User: An arginine directly follows a cysteine in a loop of the TIGR01244 family sulfur transferase, my target. How does this 64-residue minibinder meet it and the surrounding surface?

Target: MNIKKLSDDVSVSPQINIEDCTEILKMGFKSIICNRPDGECETQPSFSSINEQAHELGILTYYLPVISGAITEENKQEFEFALSKLPKPILAYCRTGTRSGILYSMVSANSEGERL

Starting binder: DEREDIIREALDDFETFLRYFNRIFRRNRGSGRSRRRIRRKFLKIFAILLSMFFEELEEEEEEQ

The predicted pose of the binder on its target:
């Protein structure tokens, strides 16, 4: 797994697999946010299958699909909401981790820069 | 093609990221301290995401 830490509370990664959930738990993650819509790739595990395994391990999940190149204000607001409610630390993933990282940067800039 | 999809997604997503950064940066025009802080955080995250992109692209090439 290729996980990159963006802050004490948030890390990002490319697509995870069902079998990765045990390692994710062992690393101390309390929550997983899925930013990848189901069906982007034939071999992609569904969100429900990831959620099923994560739930067995006590890891909370949140489905927040984001379309590449079309990140919306609604996506940003929902991501901010998820970060405020989910137990930390949080792992957010998409196909490559880029969409998840951009969302975090957008939310982080709001809290630390000028108010919107 | 998985490799082509990774490249296309990165181009679209990084363009979105740069547009957002520019918008926030311009909104803080009157505060040099805020602009420096915003730029520093953006560059840190951008470097991390770029590193992830190249690692994913390299991994895809190894599978081919």
């Amino acid at each position: 797994m290729n996980i990159k830490k963006l802050s004490d509370d948030v890390s990002v990664s490319p697509q995870i697999n069902i079998e990765d959930c045990t390692e994710i738990l062992k690393m101390g993650f309390k929550s997983i946010i899925c930013n990848r819509p189901d069906g982007e790739c034939e071999t992609q595990p569904s969100f429900s299958s990831i959620n099923e395994q994560a739930h067995e391990l006590g890891i909370l999940t949140y489905y927040l699909p984001v379309i590449s190149g079309a990140i919306t204000e609604e996506n940003k607001q929902e991501f901010e909401f998820a970060l405020s409610k989910l137990p930390k630390p949080i792992l957010a993933y998409c196909r490559t981790g880029t969409r998840s990282g951009i969302l975090y940067s957008m939310v982080s800039a709001n809290s630390e820069g000028e108010r919107l | 093609d998985e490799r082509e999809d990774i490249i296309r997604e990165a181009l679209d997503d990084f363009e979105t990221f740069l547009r957002y950064f520019n918008r926030i940066f311009r909104r803080n025009r009157g505060s040099g301290r805020s602009r420096r802080r915003i730029r520093r955080k953006f560059l840190k995250i951008f470097a991390i995401l770029l590193s992830m992109f190249f690692e994913e692209l390299e991994e895809e090439e190894e599978e081919q």

Model: That arginine, target R95, forms salt bridges with E2 and E9 on the binder's first helix, which also lies against target S68, I71, I102 and M106. The second helix covers target K4, V12, P14, G101 and S105. All structures and binding changes here are computed predictions, not experimental observations.

User: What do D12E, D13P, I24T and R27V do in trial 1?

Model: They are predicted to diminish binding sharply, so the start remains the incumbent, the best design so far and the basis for each new trial. Binder D13 originally hydrogen-bonds to target S68 and the G69 backbone, while I24 and R27 rest on target L116. The mutant cannot be placed reliably. Proline may disrupt the first helix, but its effect is not isolated.

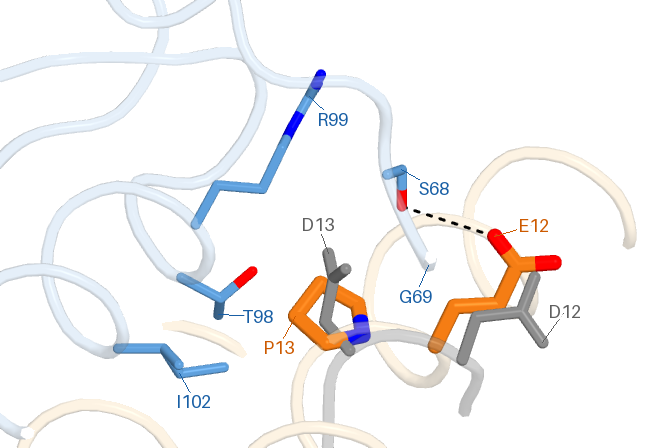
D13P and D12E near target S68, G69 and T98, with old side chains gray, new ones orange and target residues blue. These views use one predicted model apiece and draw its polar contacts as dashes; only those that persist from model to model count as bonds in the text.

User: Trial 2 pairs D5W with E55N. What happens?

Model: Predicted binding is greatly diminished. The tryptophan lies against target R95, which D5 only grazes, but N55 gives up the salt bridge to target K4 and the hydrogen bond to N2. Binder E9 also loses its bridge to R95. The added packing may not repay those polar losses.

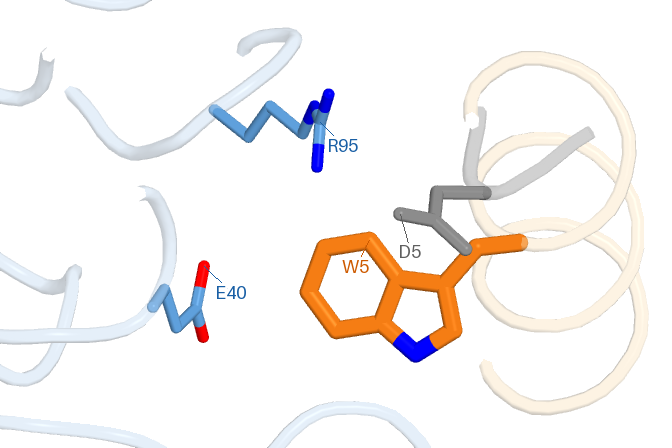
D5W beside target E40 and R95.

User: And D5Y with N28Y in trial 3?

Model: This pair is predicted to diminish binding. Neither ring settles onto the target: Y5 has no lasting contact, and Y28 only skims target E112. Elsewhere, binder E2 loses its salt bridge to target R95, and T16 leaves target I71.

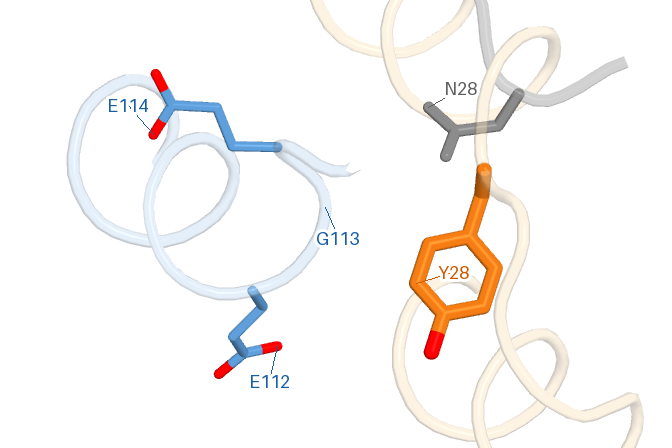
N28Y near target E112, G113 and E114.

User: Trial 4 is M52K alone. How does it fare?

Model: It is predicted to diminish binding severely. On the second helix, M52 nestles among target K4, V12, S13, P14 and G97. Lysine hydrogen-bonds to the backbone of target N2 and T96 but loses P14. Partly burying a positive charge near K4 probably costs more than those bonds return.

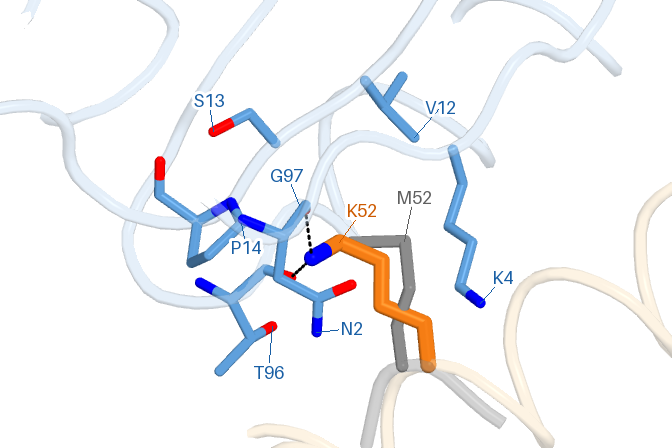
M52K among target N2, K4, V12, P14 and T96.

User: What about I6V, R27M, I45T and L49G in trial 5?

Model: Together they greatly diminish predicted binding. In the incumbent, binder I45 touches target Y104 and S105, and L49 touches T98 and G101. No dependable arrangement emerges for the mutant. Glycine removes a side chain and tends to loosen helices, though any of the mutations could contribute.

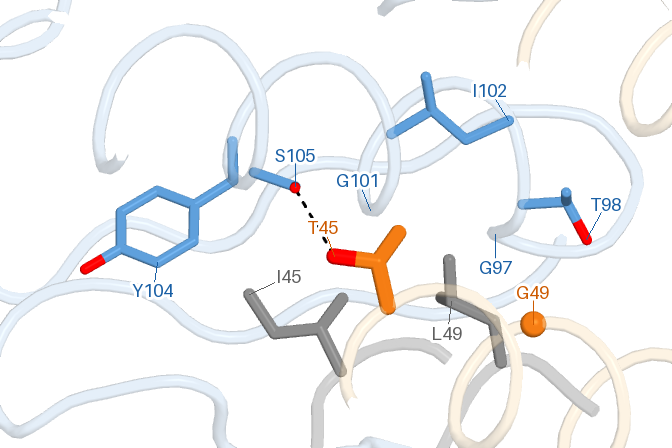
I45T and L49G facing target T98, G101, Y104 and S105.

User: Trial 6 makes only I45D. What follows?

Model: It is predicted to boost binding greatly, and this design becomes the incumbent. Aspartate gives up isoleucine's contact with target Y104 but stays against S105 and hydrogen-bonds to it. The binder also shifts: I6 meets target R95, while E9 leaves R95 and the like-charged target E40 to hydrogen-bond with S68. A short carboxylate suits a serine hydroxyl, so the gain may reflect both that bond and the repositioning.

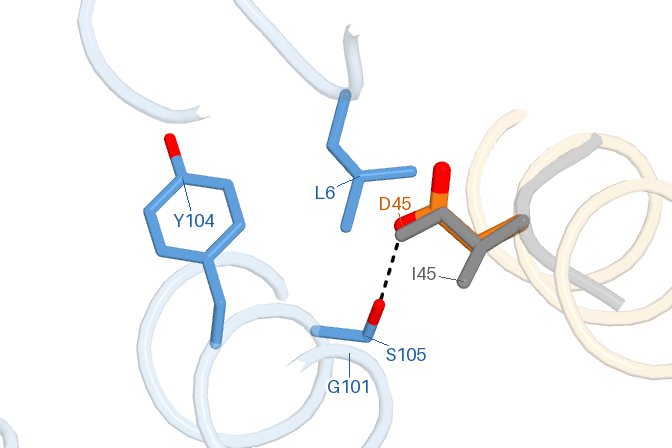
I45D beside target Y104 and S105.

User: How do T16I, S34R, L49F and F53L compare in trial 7?

Model: Binding is predicted to diminish. I16 adds contact with target G69 and A70, and F49 with S105, but L53 loses phenylalanine's hold on target T96, and R34 hardly engages. Binder E9 loses its S68 hydrogen bond and is again near target E40, which may help offset the extra packing.

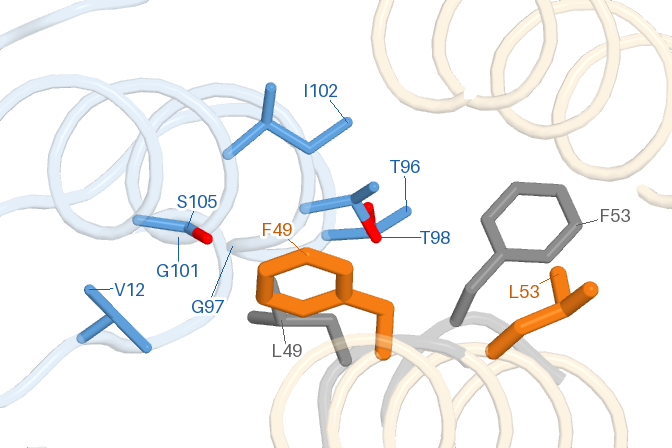
L49F and F53L near target T96, G101, I102 and S105.

User: Trial 8 combines E9Q, R37Y, L49A and M52W. The result?

Model: The set is predicted to diminish binding steeply. It alters the binder's hydrogen-bond partner for target S68, removes R37's salt bridge to target E112, shrinks the side chain over G101 and I102, and enlarges the one beside V12. Without a trustworthy mutant complex, the cause stays open.

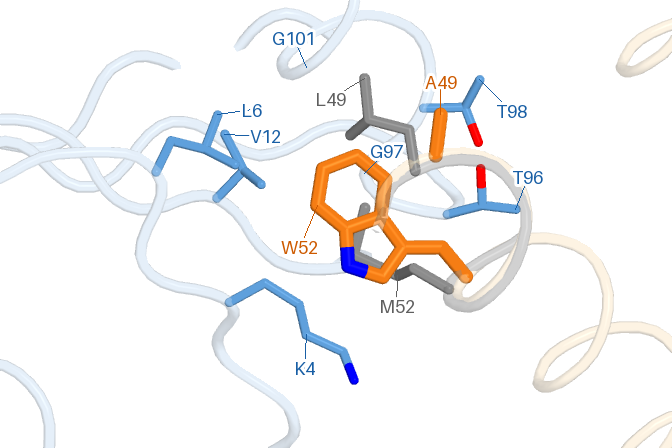
M52W and L49A near target K4, V12, G97 and G101.

User: What comes of D5R and F17M in trial 9?

Model: They are predicted to boost binding, and both join D45 in the incumbent. Position 5 has no stable contact before or after. F17 spans target I102, S105 and M106, whereas methionine keeps only I102. Meanwhile, binder F21 gains target S105 and A109, and K41 hydrogen-bonds to target S108. The slimmer methionine may let its neighbours settle, although neither mutation is tested alone.

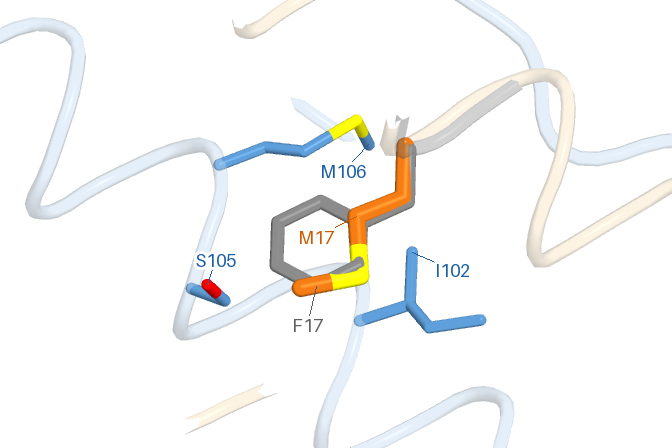
F17M facing target I102, S105 and M106.

User: And trial 10, with I24V, D45H, F53A and E55Q?

Model: These diminish predicted binding. H45 still hydrogen-bonds to target S105 and also reaches L6 and Y104, Q55 bonds to target N2, and V24 stays on N110. However, A53 abandons target T96, binder F21 loses S105 and A109, and D13 loses a bond to the target I71 backbone. Those losses plausibly outweigh the gains.

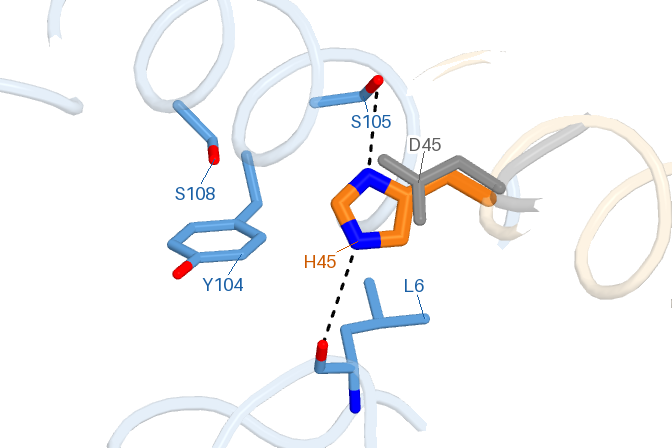
D45H among target L6, Y104, S105 and S108.

User: What do Y20F and R23A do in trial 11?

Model: Predicted binding is essentially unchanged, so the incumbent stays. Phenylalanine rests on target K76 and M106 just as tyrosine does, suggesting the hydroxyl is dispensable. Neither residue at position 23 holds a contact here.

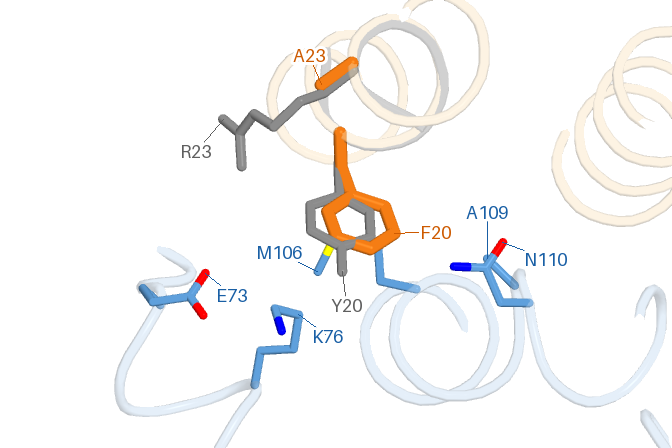
Y20F and R23A near target E73, K76 and M106.

User: Trial 12 brings F14M, Y20F, R37Y and I48A. Where does that lead?

Model: To about the same predicted binding, and nothing is carried forward. M14 loosens contact with target T98 and I102, and A48 lets go of K4, while F20 adds target N110 and Y37 leans on E112. The changes may cancel, or each may matter little.

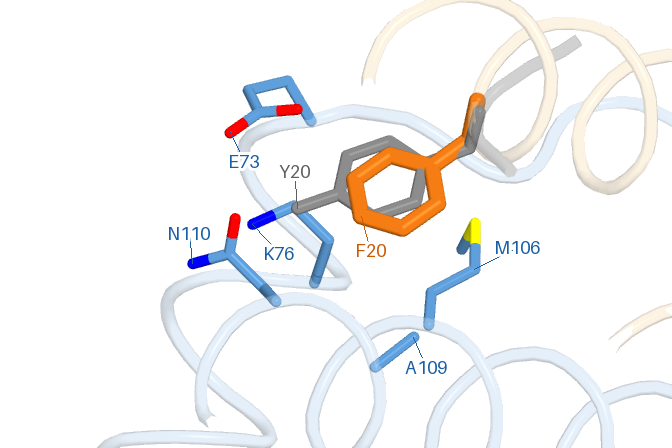
Y20F beside target K76, M106 and N110.

User: What about S34L by itself in trial 13?

Model: Binding is predicted to hold steady, and the incumbent is retained. Serine has no persistent partner, and leucine merely brushes target R115. A salt bridge appears between binder R23 and target E73 without evident benefit.

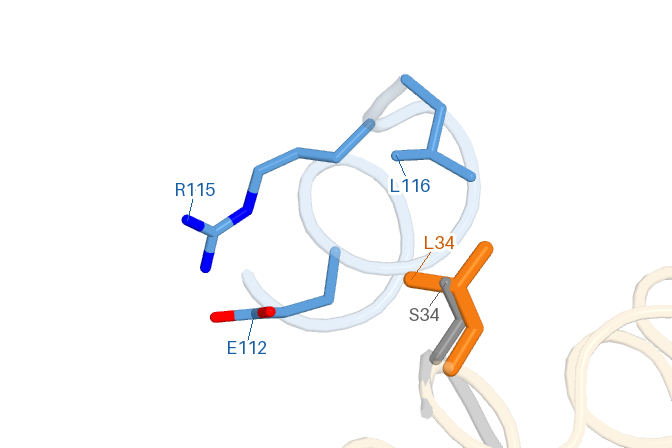
S34L near target E112, R115 and L116.

User: And Y20M in trial 14?

Model: That mutation is predicted to diminish binding. Methionine keeps target M106 but loses K76. Binder F21 also slips off S105 and A109, and K41 loses its S108 bond. Since phenylalanine is tolerated, an aromatic ring seems to be what this position needs.

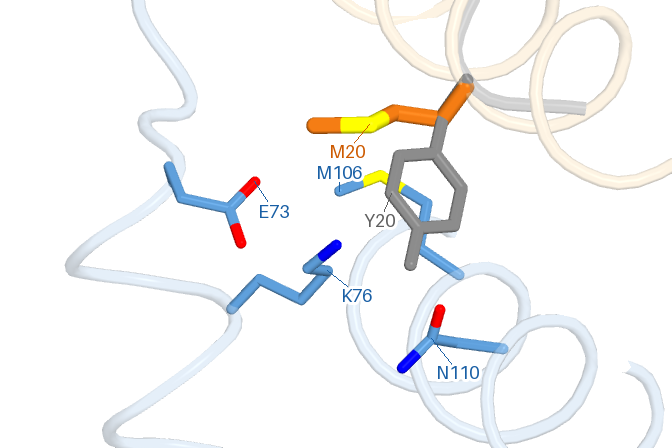
Y20M facing target K76 and M106.

User: Trial 15 is D13H. What is the effect?

Model: Predicted binding diminishes sharply. Binder D13 hydrogen-bonds to the backbone of target G69, A70 and I71. Histidine keeps only the G69 bond, despite new packing against R99 and I102. A compact carboxylate can accept bonds from successive backbone amides, so it probably anchors this loop in a way the ring cannot.

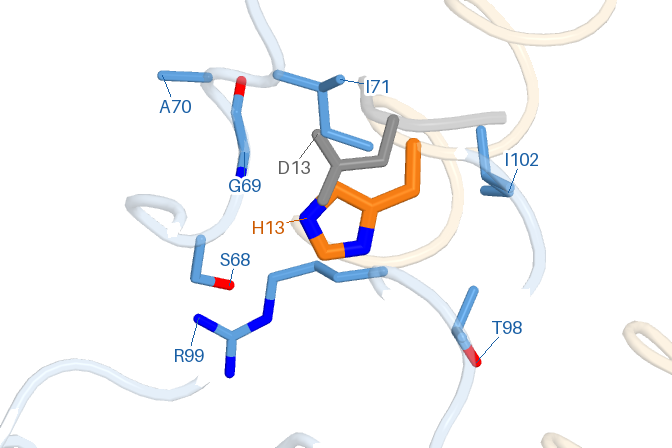
D13H beside target G69, A70, I71, R99 and I102.

User: How does E56D fare in trial 16?

Model: It is predicted to diminish binding. Glutamate lies across target P14 and T96. The shorter aspartate loses P14 and forms a salt bridge with R95, while binder I6 leaves R95 and F53 leaves T96. With the charge preserved, reach appears to matter.

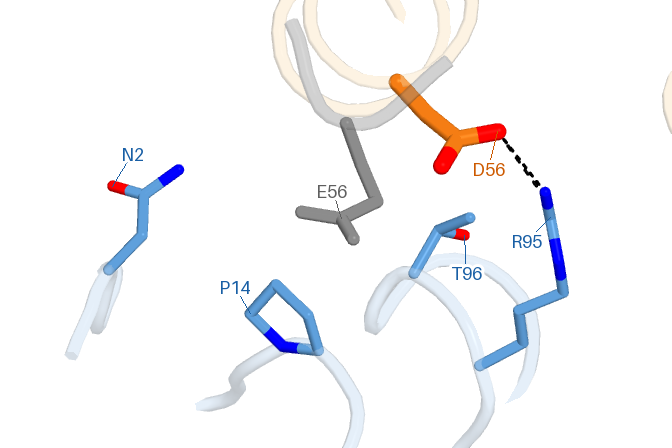
E56D among target N2, P14, R95 and T96.

User: Trial 17 makes I6M, I24L, S34L and I48E. What happens?

Model: The combination is predicted to boost binding and becomes the incumbent. M6 keeps target R95, position 24 moves from target N110 to A109, L34 reaches L116, and binder F21 gains M106. E48 gives up packing against target K4. Better nonpolar contact toward the target's C-terminus is a plausible reason, but no mutation earns sole credit, and S34L alone is neutral in trial 13.

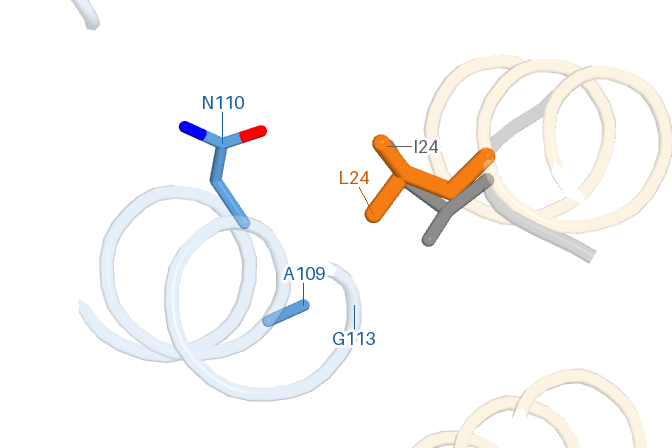
I24L near target A109, N110 and G113.

User: What of F14L, L49M, E56I and E60W in trial 18?

Model: They diminish predicted binding. M49 preserves contact with target G101 and I102, but L14 loses T98. I56 still touches target P14 and T96 without the hydrogen bond to N2, and W60 forfeits a salt bridge to R95. This end of the second helix seems to suit acidic side chains.

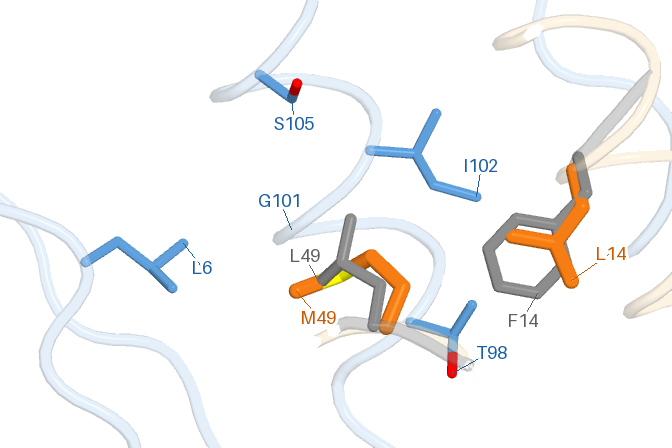
L49M and F14L facing target T98, G101 and I102.

User: And Y20F with E59N in trial 19?

Model: No appreciable change in binding is predicted, so the incumbent stands. F20 adds target N110 to its K76 and M106 contacts, while binder positions 59 and 56 lose their hydrogen bonds to target N2. Those bonds may be minor, or the new packing may compensate.

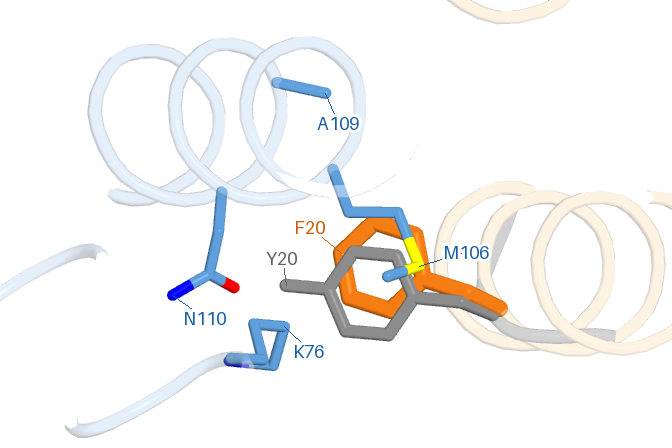
Y20F among target K76, M106, A109 and N110.

User: Which design is best overall, and what does this target want?

Model: The best comes from trial 17 and carries D5R, I6M, F17M, I24L, S34L, I45D and I48E. Together these are predicted to boost binding greatly over the start, with a confidently modelled interface.

Final binder: DERERMIREALDDFETMLRYFNRLFRRNRGSGRLRRRIRRKFLKDFAELLSMFFEELEEEEEEQ

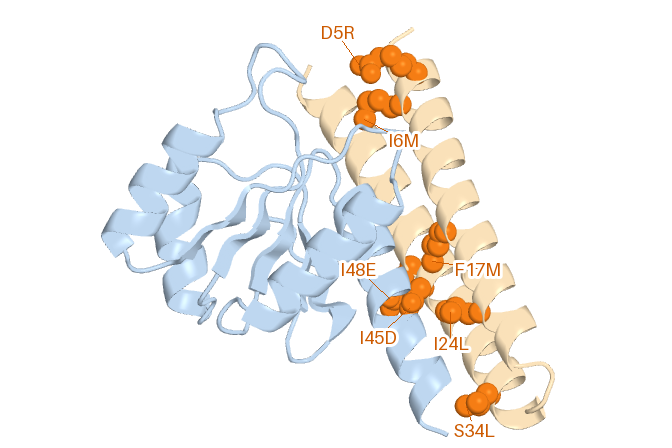
The whole final complex, with the target pale blue, the binder pale orange and side chains that differ from the start as orange spheres.

The predictions most clearly favor aspartate at binder position 13 for the target's G69 to I71 backbone, aspartate at 45 for target S105, and methionine at 52 against target K4, V12 and G97. They also favor an aromatic ring at 20 over target K76 and M106, and glutamate's length at 56 for P14 and T96.

Evidence from combined mutations is less certain, but supports methionine at 17, leucines at 24, 34 and 49, and phenylalanine at 53, with binder F21 seated on the target helix around S105 and A109.

The predictions argue against histidine at 13, lysine at 52, methionine at 20 and aspartate at 56, and more tentatively against proline in the first helix or a tiny residue at 49. New contacts seem to offer little when they displace the established ones.